Researcher: The target is a serine protease from Coriobacteriia, with this sequence: MYEPSKIMQSFFIAGFQYHDGALALKKLKAGKKLELIAEPDNPHDPDAVAIYRKGVHLGYVPGDSNATIAQLLRFGHANVLECRIMQVDKKADPWKQVRVGIYVTDNRKQKKAE

The starting binder is an antibody Fv: VH: QVQLQESGPGLVKPSETLSLTCTVSGFSIDGNLWHWVRQAPGKGLEWLGVILGGEDSLYNTPFTSRLTISVDTSKNQFSLKLSSVTAADTAVYYCARGNKKPLDHWGQGTLVTVSS VL: EIVLTQSPDFQSVTPKEKVTITCRASQSVINYLHWYQQKPDQSPKLLIKHATQLESGIPSRFSGSGSGTDFTLTINSLEAEDAATYYCQQSYIYPYTFGQGTKLEIK

How does it sit on the target?

Modeller: It has no reliable placement. All the structures and binding effects we discuss are computed, and none is measured. Numbering is sequential along each chain. Binder residues carry VH or VL, and the rest are the target's.

Researcher: What comes of the first round, VL Asn31Arg?

Modeller: The modelled interface improves, and this becomes the template, the design that further mutations build on. The CDR-L1 arginine lies against the target's Asp41 and Pro43 and forms a salt bridge with Asp41. Its reach and positive charge probably anchor this acidic loop.

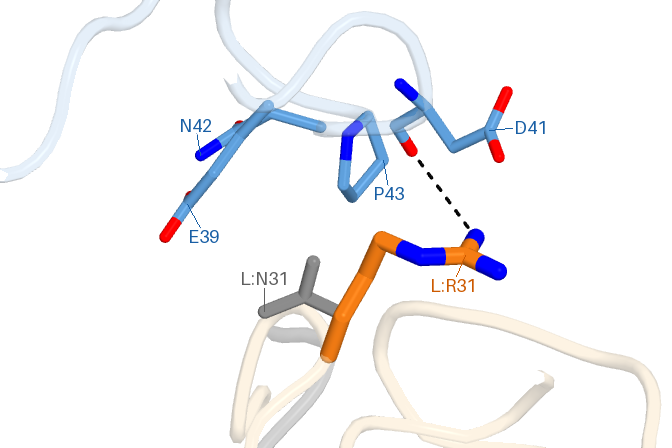
VL Asn31Arg near Asp41 and Pro43, with the old side chain gray, the new one orange and target residues blue. These views use one predicted model apiece and draw its polar contacts as dashes; the description keeps to bonds found in a majority of the models.

Researcher: And VH Lys100Glu, in CDR-H3?

Modeller: It is predicted to be harmful, so the template stays. The lysine pairs with Glu35, rests against Ile37, Tyr52 and Gly55, and shares a backbone hydrogen bond with Gly55. With glutamate the placement becomes uncertain, plausibly because Glu35 repels it.

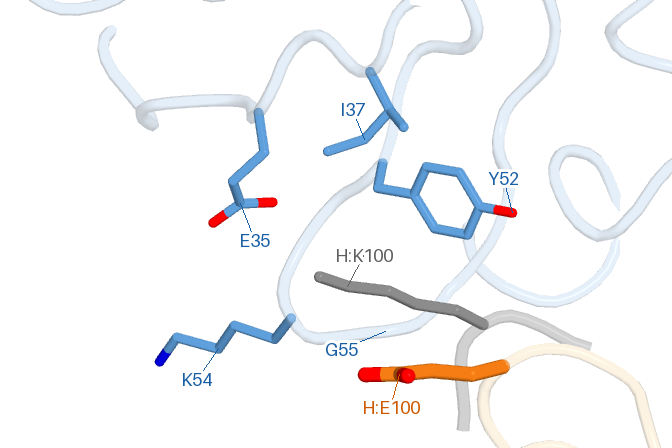
VH Lys100Glu beside Glu35, Ile37 and Tyr52.

Researcher: What about VH Gly53Asn + VL Tyr32Trp?

Modeller: The modelled interface deteriorates sharply, and neither is kept. In the template, the glycine's backbone hydrogen-bonds to Lys27, while the tyrosine bonds to Glu39 and Tyr60 and leans on His57 and Tyr60. The mutant finds no dependable pose. Either larger residue could be crowding its site.

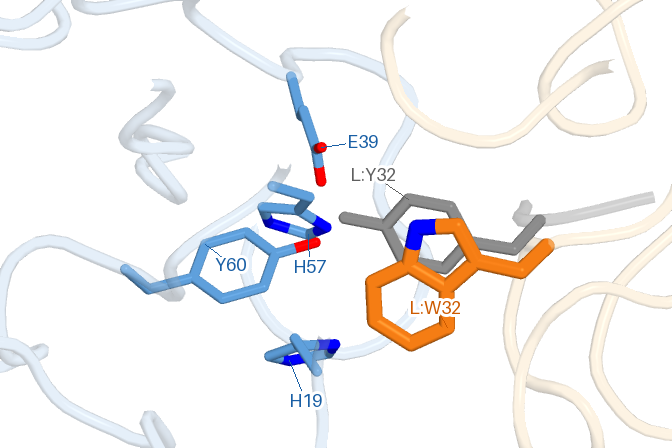
VL Tyr32Trp with Glu39, His57 and Tyr60.

Researcher: How does VH Leu52Phe + VL Arg31Asn fare?

Modeller: The pair is predicted to be harmless but brings no gain, so the template stands. In CDR-H2, phenylalanine keeps leucine's contacts with Leu23, Ala24 and Lys27 and adds Val56. Asparagine gives up the Asp41 salt bridge, and VH Lys100 loses its packing against Gly55. Gains and losses may cancel.

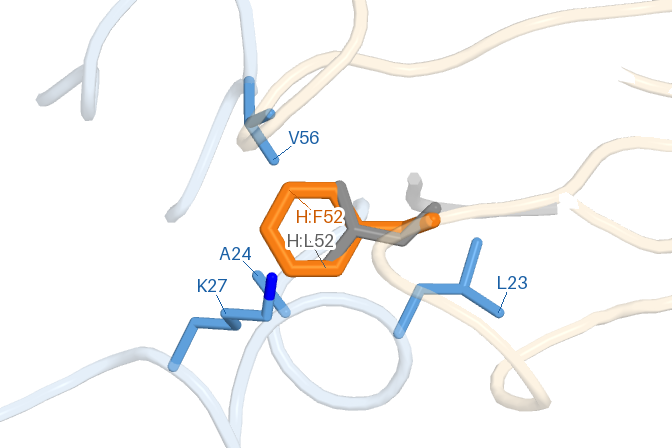
VH Leu52Phe among Leu23, Ala24, Lys27 and Val56.

Researcher: What does VH Leu33Ile do in CDR-H1?

Modeller: It is predicted to be very harmful and is dropped. Leucine nestles against Asp20, Leu23 and Val56, whereas isoleucine leaves the binder without a clear placement. Branching next to the backbone may fit poorly here.

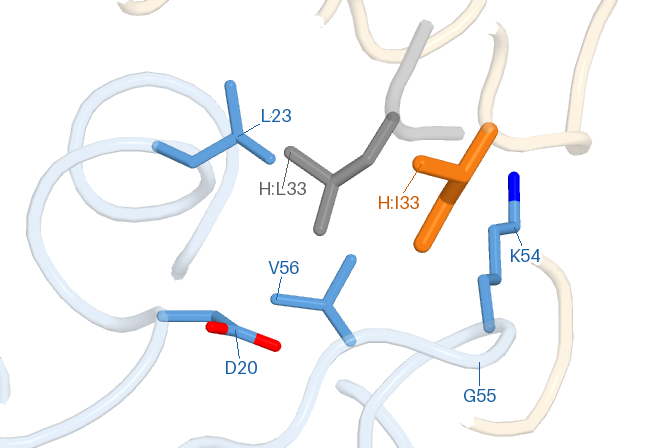
VH Leu33Ile near Asp20, Leu23 and Val56.

Researcher: And VH Lys100Phe + VL Tyr92Asn?

Modeller: The modelled interface improves greatly, giving a new template. Phenylalanine forfeits the Glu35 salt bridge but keeps the backbone bond and the packing against Ile37, Tyr52 and Gly55, a largely nonpolar patch that probably suits a ring. In CDR-L3, asparagine only grazes His19, where tyrosine packs. Elsewhere, VH Asn99 gains contacts with Gly55 and the Lys54 backbone, and VH Glu55 reaches Lys27, while VH Leu33 loses Leu23 and VH Gly53 loses Lys27. Neither mutation can take the credit alone.

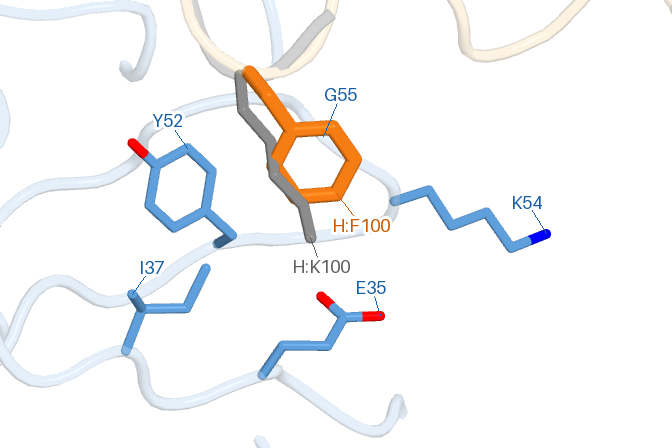
VH Lys100Phe with Ile37, Tyr52 and Gly55.

Researcher: What happens with VH Leu33Ile on this template?

Modeller: Again the modelled interface deteriorates badly, and leucine stays. Here it packs only against Val56, yet replacing it still leaves no trustworthy pose. That suggests its shape matters, perhaps in supporting the binder's own loops.

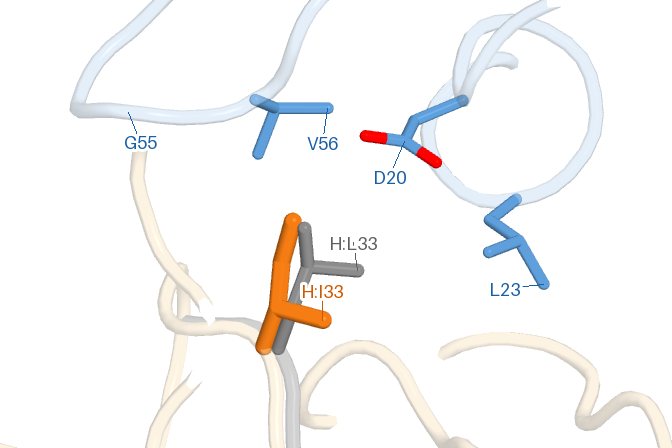
VH Leu33Ile beside Gly55 and Val56.

Researcher: What about VL Tyr32His?

Modeller: This one is predicted to be harmful and is not kept. Histidine retains the hydrogen bond to Tyr60 but loses the one to Glu39, along with the His57 packing. It seems too short to span the site as tyrosine does.

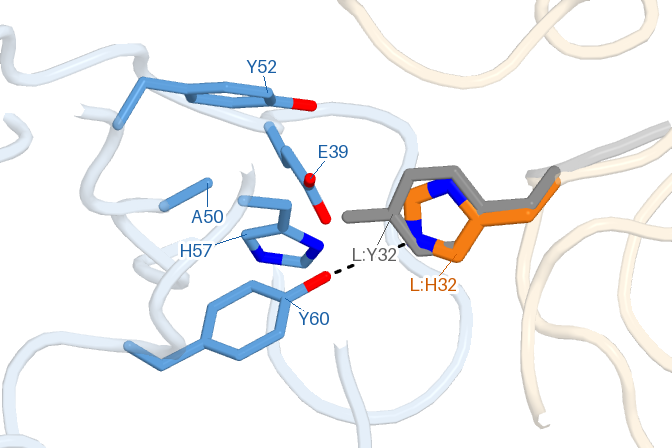
VL Tyr32His near Glu39, His57 and Tyr60.

Researcher: How does the round with VH Gly31Asp + VH Asp56Ser go?

Modeller: The pair is predicted to be helpful, and both join the template. Where glycine hardly reaches the target, aspartate forms a salt bridge with Lys54. Serine stays against Leu23 and trades a Lys26 salt bridge for a hydrogen bond to the Leu23 backbone. VH Leu52 gains packing against Lys27, while VH Asp30 loses its bridge to that lysine. The new polar pairings may be better placed, though their effects cannot be separated.

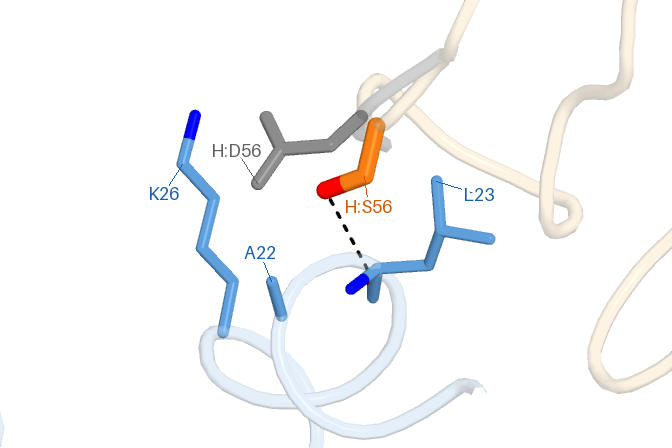
VH Asp56Ser with Ala22, Leu23 and Lys26.

Researcher: And VH Ser57Ala + VH Phe100Thr?

Modeller: The modelled interface deteriorates steeply, so both are discarded. VH position 57 only brushes Leu23 either way. Threonine keeps Tyr52 and the backbone bond but no longer covers Ile37 or Gly55. VH Asn99 and VL Asn92 also lose their backbone-mediated bonds, despite gains in CDR-H1. Losing the ring is the likelier cause, though it is not isolated.

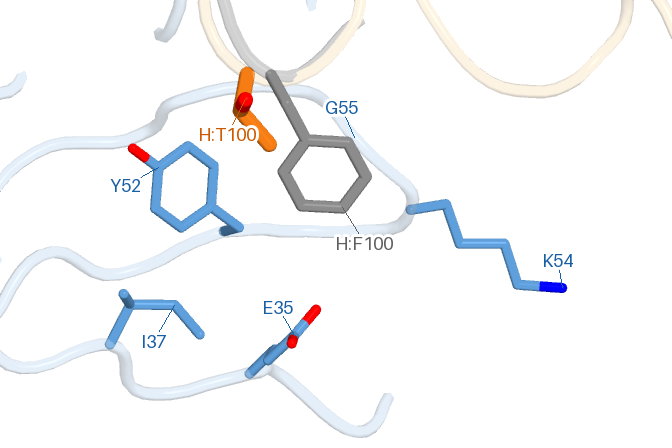
VH Phe100Thr beside Ile37, Tyr52 and Gly55.

Researcher: What if VL Arg31Asn + VL Asn92Tyr restores the starting light chain?

Modeller: That is predicted to be harmful, and the template holds. Arginine now bridges both Glu39 and Asp41, whereas asparagine only hydrogen-bonds to Asp41. Tyrosine adds packing against His19, and VH Lys101 gains a bridge to Asp20, but these apparently fail to offset the lost charge pairing.

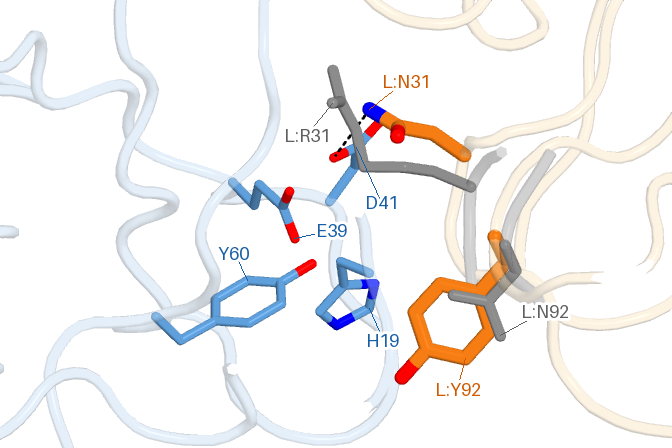
VL Arg31Asn + VL Asn92Tyr with His19, Glu39 and Asp41.

Researcher: What comes of VH Leu52Phe + VL Tyr96Glu?

Modeller: The modelled interface deteriorates, and neither carries forward. Phenylalanine touches the same residues as leucine. The tyrosine skims Asp20, while glutamate makes no lasting contact and may be unwelcome near that acid. Salt bridges appear elsewhere, but VH Asn99 and VL Asn92 lose their grip. The direct contacts do not settle the cause.

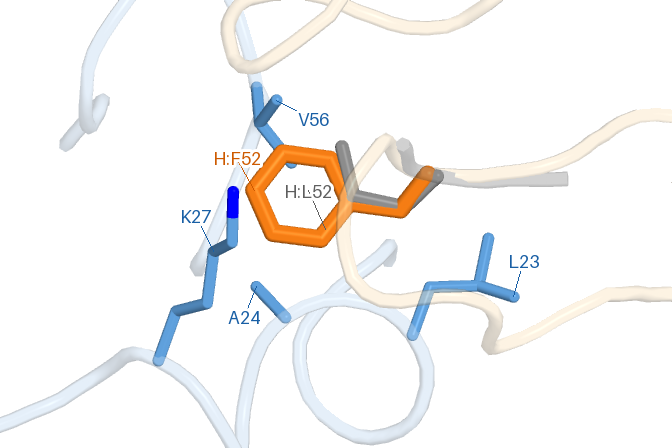
VH Leu52Phe near Leu23, Ala24, Lys27 and Val56.

Researcher: And VH Phe100Arg + VL Tyr94Arg?

Modeller: Together they are predicted to be harmful and are left out. VH Arg100 keeps the ring's contacts and adds a bridge to Glu35. VL Arg94 bridges Asp20, tyrosine's hydrogen-bond partner, and bonds to the His19 backbone, but gives up packing against Leu23. VH Asn99 and VL Ser28 lose contacts too. The new salt bridges may not repay the cost of taking charges out of water.

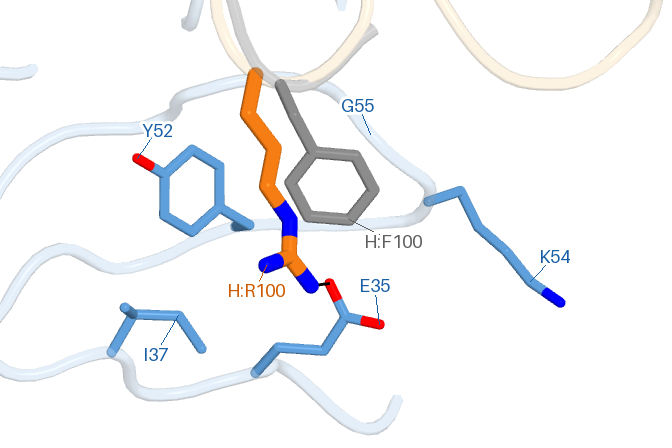
VH Phe100Arg with Glu35, Ile37 and Tyr52.

Researcher: How about VL Ser28Leu + VL Arg31Lys?

Modeller: With these the modelled interface deteriorates, so the template is unchanged. Leucine replaces a hydrogen bond to His44 with simple packing. Lysine touches Asp41 but makes neither of arginine's salt bridges, and the framework's VL Ser67 leaves Pro43. Arginine's broad, forked tip may matter beyond its charge.

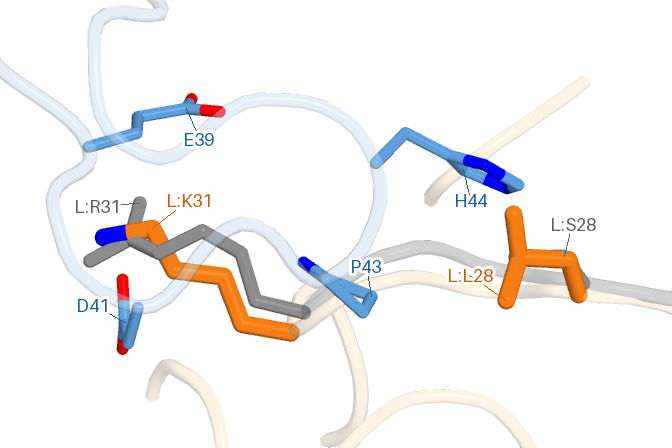
VL Ser28Leu + VL Arg31Lys near Glu39, Asp41 and His44.

Researcher: What does VH Leu52Val + VL Asn92Ser do?

Modeller: It is predicted to be very harmful and is set aside. The shorter valine misses Val56, and serine loses the backbone bond to His19. VH Asn99 and VL Ser28 lose their hydrogen bonds as well, despite new contacts elsewhere. The binder may be shifting as a whole, with either mutation responsible.

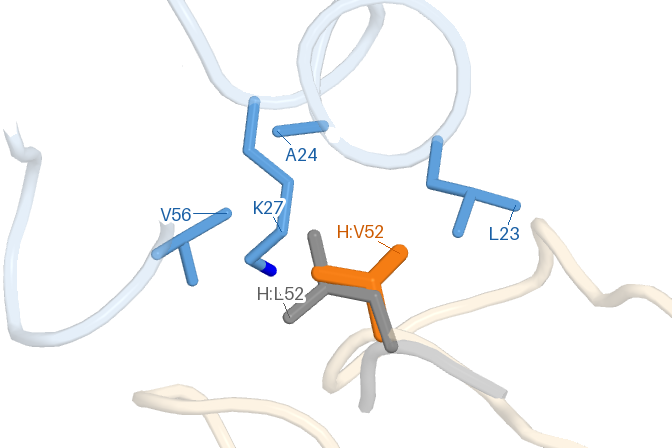
VH Leu52Val among Leu23, Ala24, Lys27 and Val56.

Researcher: Which design is best overall?

Modeller: The template carrying VH Gly31Asp + VH Asp56Ser + VH Lys100Phe + VL Asn31Arg + VL Tyr92Asn. Its modelled interface is confidently placed and greatly improved over the start. Its sequence is: VH: QVQLQESGPGLVKPSETLSLTCTVSGFSIDDNLWHWVRQAPGKGLEWLGVILGGESSLYNTPFTSRLTISVDTSKNQFSLKLSSVTAADTAVYYCARGNFKPLDHWGQGTLVTVSS VL: EIVLTQSPDFQSVTPKEKVTITCRASQSVIRYLHWYQQKPDQSPKLLIKHATQLESGIPSRFSGSGSGTDFTLTINSLEAEDAATYYCQQSNIYPYTFGQGTKLEIK

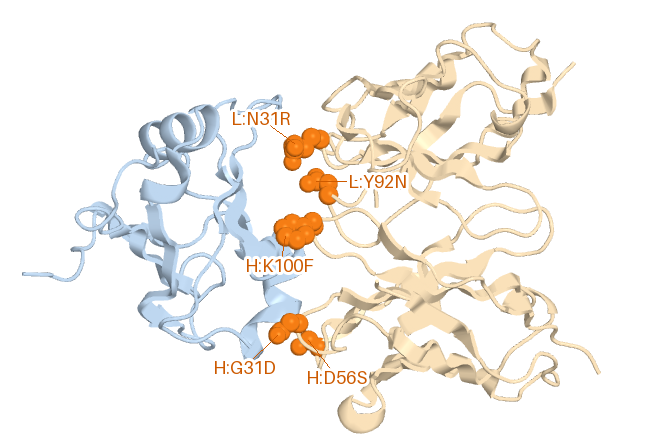
The whole final complex, with the target pale blue, the binder pale orange and side chains that differ from the start as orange spheres.

Researcher: So what does this target want from a binder?

Modeller: The predictions favor VL Arg31 against acidic Glu39 and Asp41, VL Tyr32 spanning Glu39, His57 and Tyr60, and VH Leu33 on Val56. Single mutations support each of these.

From paired mutations, and so less certainly, they favor an aromatic VH Phe100 on Ile37 and Tyr52, a hydrophobic VH residue 52 long enough to reach Val56, and VH Asp31 facing Lys54. Hydrogen bonds from VH Ser56, VH Asn99, VL Ser28, VL Asn92 and VL Tyr94 complete the interface.

They argue against glutamate at VH position 100, isoleucine at VH position 33 and histidine at VL position 32. More tentatively, they discourage shrinking the hydrophobic side chains or trading aromatic rings for arginines just to add salt bridges.